Engineer: The target is a bacterial CBS domain-containing protein: MQTVGELMTRSLVTITETQNLAMAEELLRLHRIRHLPVVRGGKLVGLVTHRDLLRAAAKCGGADPVQQPLWASDVMVRDVKTVRPDTSSREAVKMMLDNKFGCLPVVGADGTLVGILTEADMVRFAQHLIEDMDRRSLAAEYEA

The starting minibinder is: DEFEEELEILIESNEDFSDPMKEIAKRLVKLLEKFGKKKKQKKMKKKIKKGDFSIHDLLQILFDVFFDMEDELEE

Analyst: All structures and effects here are computed rather than measured, with each effect drawn from a comparison of predicted interfaces.

Engineer: What does I24M do? In the binder's second helix, I24 rests against target Q127.

Analyst: The predicted effect is positive, and M24 is carried forward. It keeps Q127 and reaches target V123 and A126, perhaps because an unbranched chain fits this surface more easily. The pose also shifts, so the benefit may not be purely local.

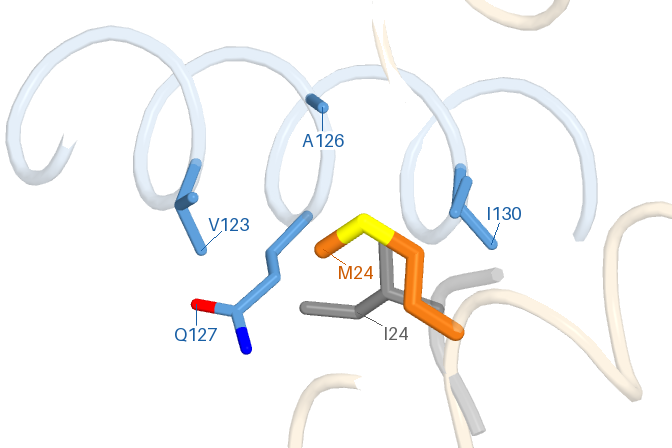
Binder mutation I24M beside target V123, A126, Q127 and I130, with the old side chain gray, the new one orange and target residues blue. The close-ups each come from a single predicted structure, whose polar contacts are dashed; the text counts only contacts that most of the models share.

Engineer: How about I55L/H56R/F66Y/L73E, in the fourth helix? I55 touches target E119, H56 meets L97 and K100, and F66 lies against L129, I130 and M133. L73 has no stable partner.

Analyst: This candidate ranks better and becomes the best design so far. L55 adds target V123. R56 forms a salt bridge with target E119 and hydrogen bonds to the backbone of M96 and F101. Y66 hydrogen bonds to target D132, and E73 pairs with R136. Matching polar groups around the hydrophobic patch probably helps, though no single mutation can be credited.

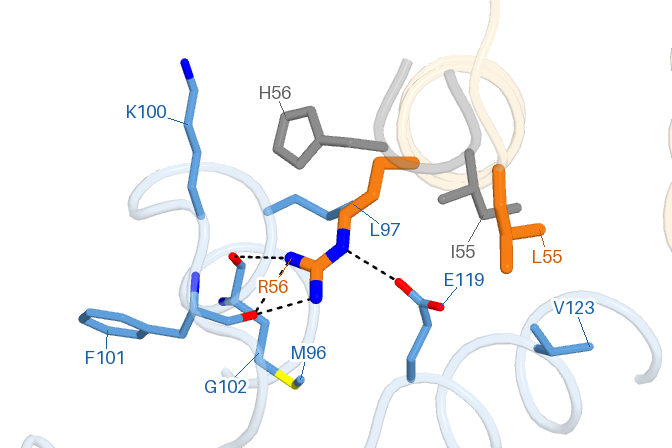
Binder mutations H56R and I55L with target M96, L97, K100, F101, E119 and V123.

Engineer: And M24L/L31D/Q60Y/F67S? On the target, M24 now touches Q127 and I130, L31 meets I130 and M133, Q60 meets L97, and F67 covers R90, F125 and L129.

Analyst: Predicted affinity is much lower. L24 moves to target V123 and A126, and Y60 bonds to the L97 backbone, but D31 only grazes M133 and S67 makes no lasting contact. Putting small polar groups where hydrophobic ones covered the target is a likely cost.

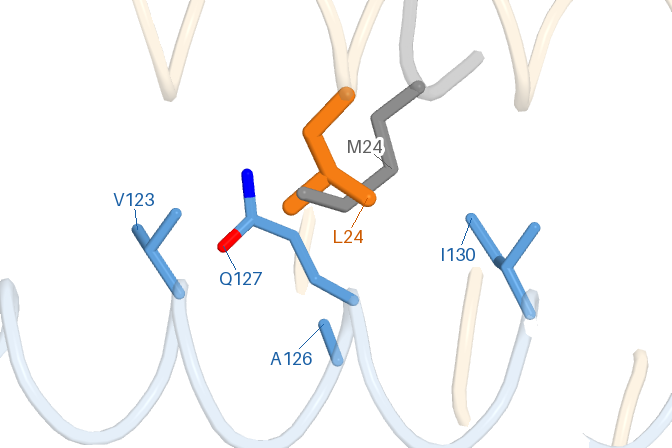
Binder mutation M24L with target V123, A126, Q127 and I130.

Engineer: What about L55I/F67Q? L55 sits against target E119 and V123, and F67 against R90, F125 and L129.

Analyst: It ranks worse than the best design so far. I55 retains only target V123, and Q67 just brushes R90. Glutamine probably cannot replace the ring's hydrophobic contact, although either mutation could contribute.

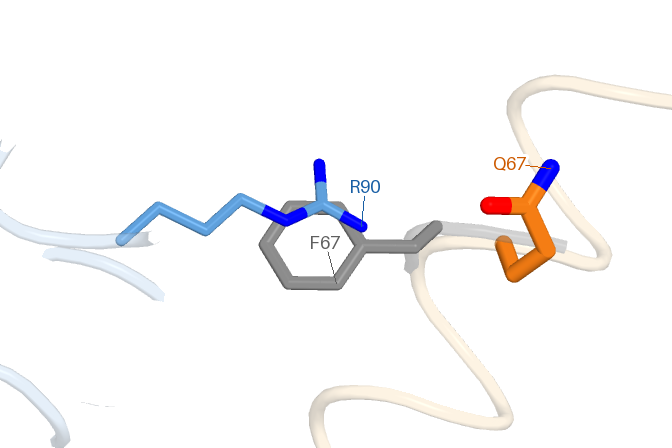
Binder mutation F67Q near target R90, with the old binder laid onto the new pose.

Engineer: L31V shortens the binder leucine that touches target I130 and M133. What happens?

Analyst: The predicted effect is negative. V31 keeps target M133 but loses I130, suggesting that valine lacks the reach needed from this helix.

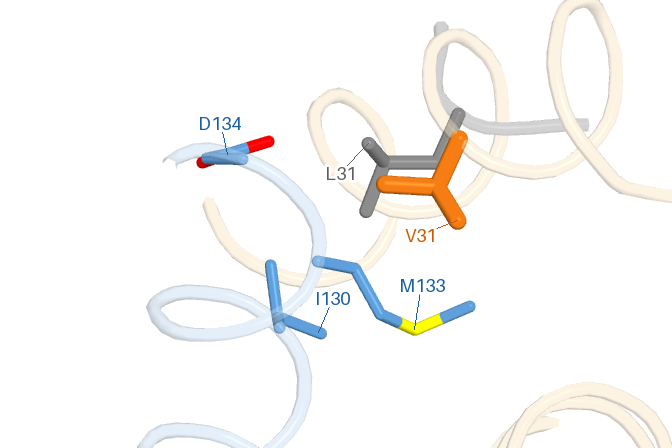
Binder mutation L31V with target I130, M133 and D134.

Engineer: How does Y66W/D71Q fare? Y66 lies against target L129 and M133 and hydrogen bonds to D132, while D71 forms a salt bridge with target R90.

Analyst: It ranks far worse. W66 touches target R90, L129 and M133 but lacks the D132 bond, and Q71 has no steady partner. Removing both the hydroxyl and the negative charge plausibly costs more than the larger ring supplies.

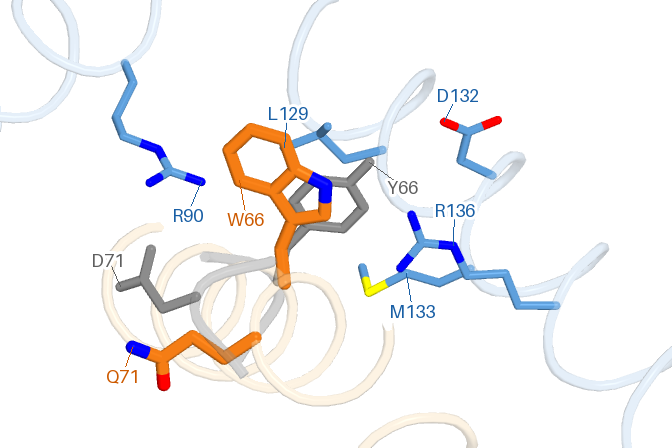
Binder mutations Y66W and D71Q with target R90, L129, D132, M133 and R136.

Engineer: Consider M24Y/R56M/Q60L/Y66W. M24 touches target Q127 and I130, R56 holds E119 and the target backbone, Q60 meets L97, and Y66 bonds to D132.

Analyst: The predicted effect is strongly negative. The binder cannot be placed reliably, so there are no new contacts to interpret. Losing the polar bonds of binder R56 and Y66 may contribute.

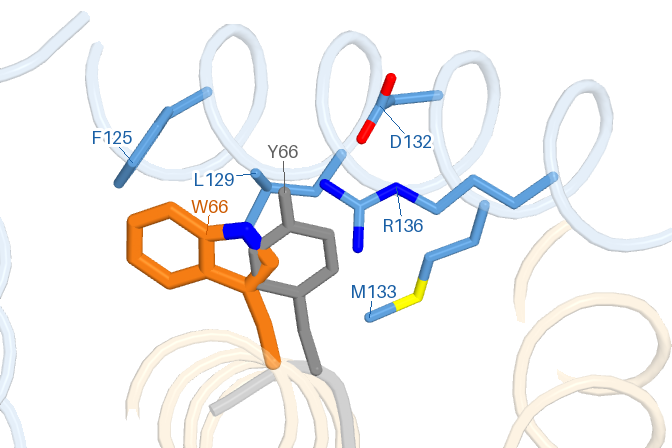
Binder mutation Y66W with target F125, L129, D132, M133 and R136.

Engineer: What does V65H do? Binder V65 only skims target M133.

Analyst: Predicted affinity is far lower. H65 also skims M133, so its own contact doesn't explain the drop. Binder R56, Y66 and F67 all lose some packing, which suggests that a larger, polar ring here disturbs how the helix sits.

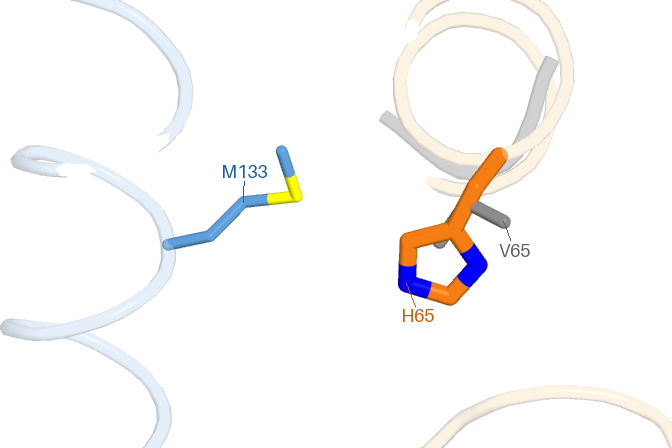
Binder mutation V65H beside target M133.

Engineer: And M24P/L31P/E70M/D71E? M24 and L31 cover target Q127, I130 and M133 between them, while E70 and D71 both pair with target R90.

Analyst: This candidate ranks much worse. P24 hardly reaches the target, P31 keeps I130, M70 meets R136, and E71 has no stable contact. Binder R27 also loses its salt bridge to target D134. The prolines probably distort the second helix, and losing the R90 pairings may add to the cost.

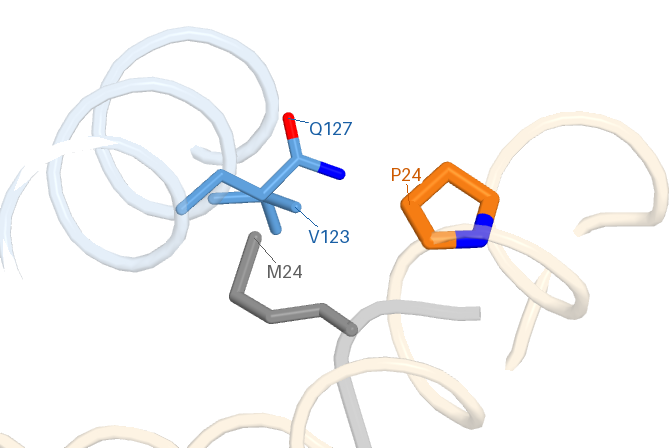
Binder mutation M24P near target V123 and Q127, with the old binder laid onto the new pose.

Engineer: What about D71S alone, replacing an aspartate that pairs with target R90?

Analyst: Predicted affinity is lower. S71 makes no lasting contact, and binder E70 loses its bridge to R90 too. That points to a useful role for the aspartate's charge, though geometry may also matter, since glutamate fails to keep the pairing in the previous candidate.

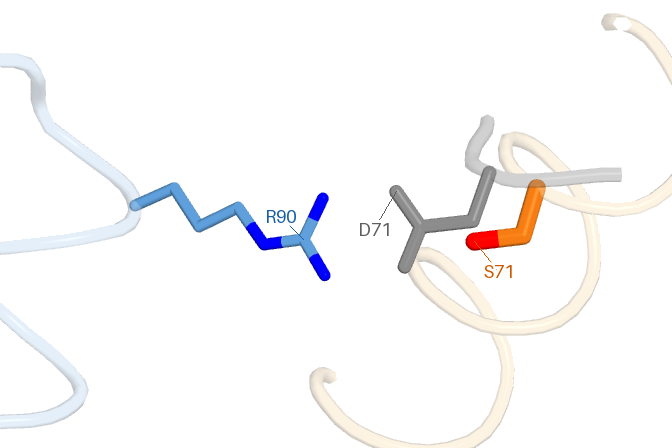
Binder mutation D71S beside target R90.

Engineer: How does M24W compare, given that the methionine lies against target Q127 and I130?

Analyst: It ranks worse. W24 touches target A126 and I130 and even hydrogen bonds to Q127, but binder L62 loses target L129, and binder M69 loses M133. The rigid ring may fit at the expense of packing elsewhere.

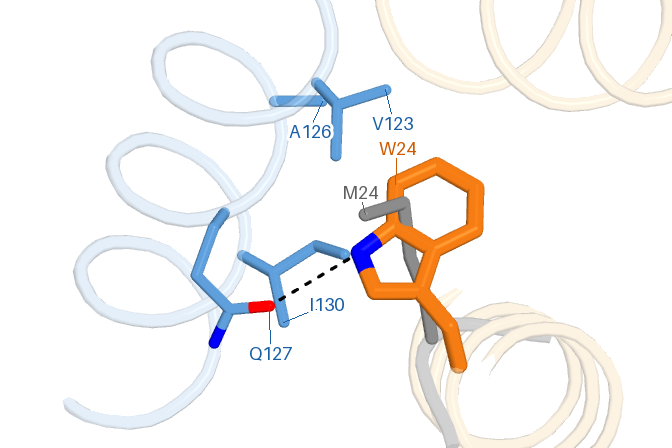
Binder mutation M24W with target V123, A126, Q127 and I130.

Engineer: What happens with L31V/F63I? L31 meets target I130 and M133, and F63 sits among target V93, L97, F125, A126 and L129.

Analyst: There is a large negative predicted effect. V31 keeps only target M133, and I63 only V93 and F125. Since L31V alone costs less, the extra loss probably comes from isoleucine underfilling the space the ring occupies.

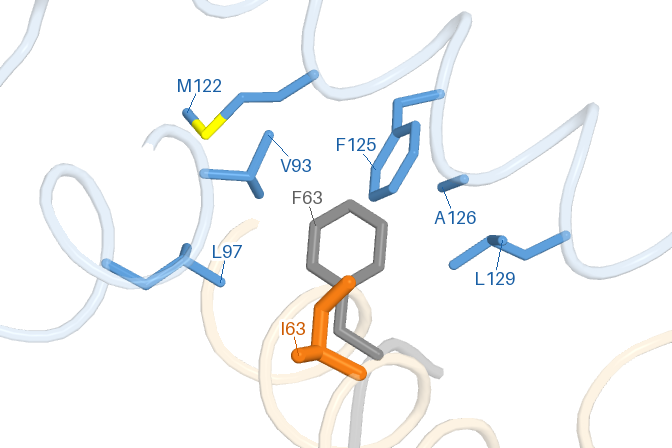
Binder mutation F63I with target V93, L97, M122, F125, A126 and L129.

Engineer: And L31M, at that same leucine against target I130 and M133?

Analyst: Predicted affinity is lower. Like valine, methionine keeps target M133 and loses I130. Length alone therefore seems insufficient, and leucine's branched tip may be what suits this spot.

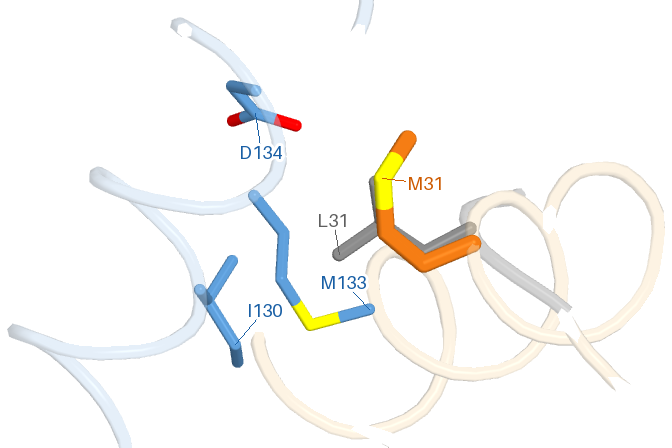
Binder mutation L31M with target I130, M133 and D134.

Engineer: What does F67N do by itself? The ring lies against target R90, F125 and L129.

Analyst: It ranks far worse. N67 hydrogen bonds to target R90 but leaves F125 and L129, and binder D71 loses its salt bridge. The new bond apparently cannot make up for those losses.

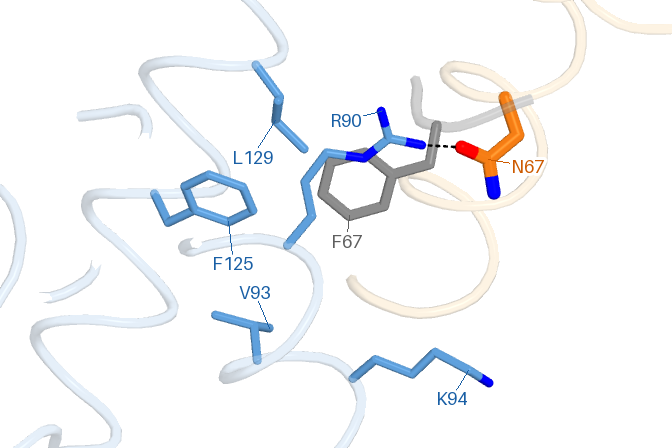
Binder mutation F67N with target R90, V93, K94, F125 and L129.

Engineer: How about F35Y/L59M/F63V/F67E? F35 touches target S137 and L59 touches M122, while F63 and F67 cover the patch around target V93, F125 and L129.

Analyst: Predicted affinity is much lower. M59 spreads across target L97, M122, F125 and A126, but Y35 makes only glancing contact. V63 and E67 both turn to target K94, the glutamate through a salt bridge. Taking both rings off the hydrophobic patch is the likeliest cause, consistent with the earlier substitutions there.

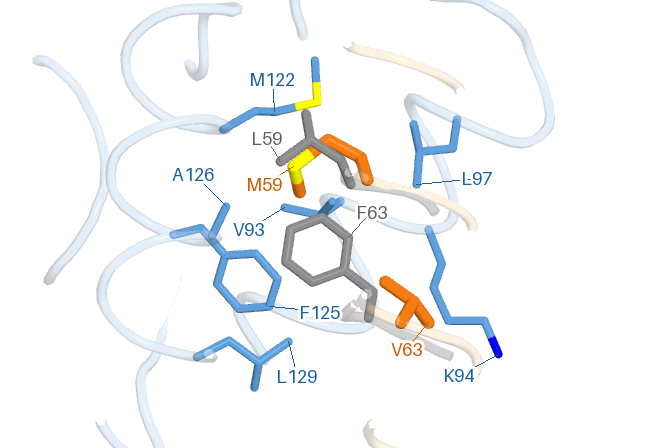
Binder mutations F63V and L59M with target V93, K94, L97, M122, F125, A126 and L129.

Engineer: What about N14Y/V29A? N14 is in a binder loop and V29 in the second helix, and neither has a steady contact with the target.

Analyst: The predicted effect is positive, making this the best design so far. Neither new residue engages the target, while binder F67 loses target L129 and binder E70 loses R90. The contacts don't explain the gain, which might come from within the binder's own fold.

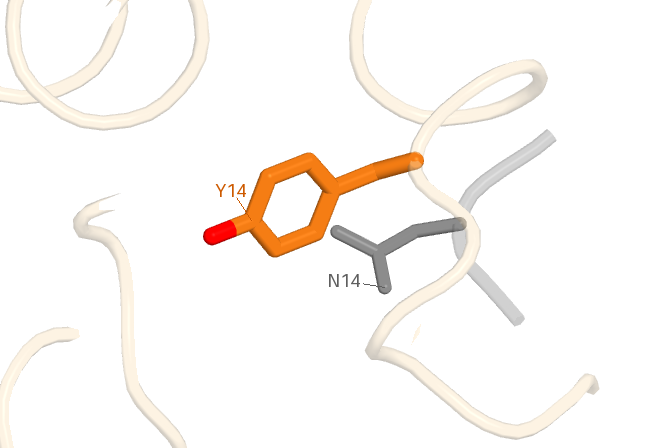
Binder mutation N14Y, with no target residue close enough to be drawn.

Engineer: And L32M/Q60K on that design? L32 has no stable target partner, and Q60 rests on target L97.

Analyst: Predicted affinity is essentially unchanged, so the mutations are not kept. M32 still has no partner, and K60 only brushes target L97 and D98. Gains elsewhere, including a bridge from binder E70 to target R136, may offset the lost packing.

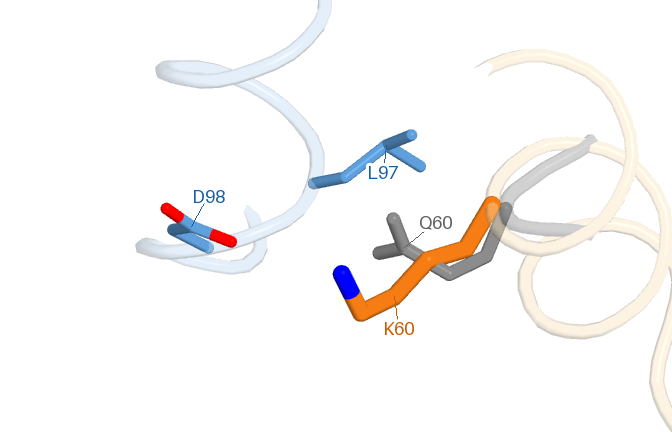
Binder mutation Q60K with target L97 and D98.

Engineer: Which design is best overall?

Analyst: The one carrying N14Y/I24M/V29A/I55L/H56R/F66Y/L73E. It ranks far better than the start, and its interface is predicted with confidence. Its sequence is: DEFEEELEILIESYEDFSDPMKEMAKRLAKLLEKFGKKKKQKKMKKKIKKGDFSLRDLLQILFDVYFDMEDEEEE

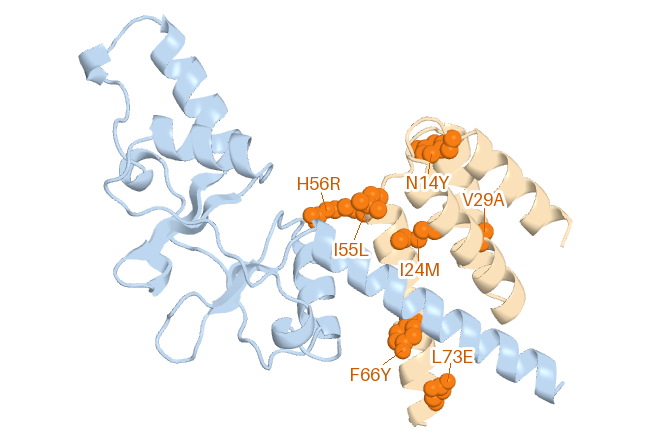
The whole final complex, with the target pale blue, the binder pale orange and side chains that differ from the start as orange spheres.

Engineer: What does this target want from a binder?

Analyst: The predictions favor a hydrophobic center carried by the binder's fourth helix. F63 fills the space among target V93, L97, M122, F125, A126 and L129, F67 covers target F125 and R90, and binder L59 and L62 extend that surface. On the second helix, they favor flexible methionine at 24 over isoleucine or tryptophan, and leucine at 31 over valine or methionine.

Around that center, they favor matched polar partners: binder R56 with target E119 and the nearby backbone, binder Y66 with target D132, binder D71 with target R90, and binder E73 with target R136. Of these, only D71 is supported by a single mutation. Binder R27 and K34 also pair with target D134 and E141, though neither is varied.

The predictions argue against smaller or polar residues at binder positions 63 and 67, histidine at 65, removing the charge at 71, and probably prolines in the second helix. In these candidates, a new hydrogen bond or salt bridge does not compensate for losing the central aromatic packing.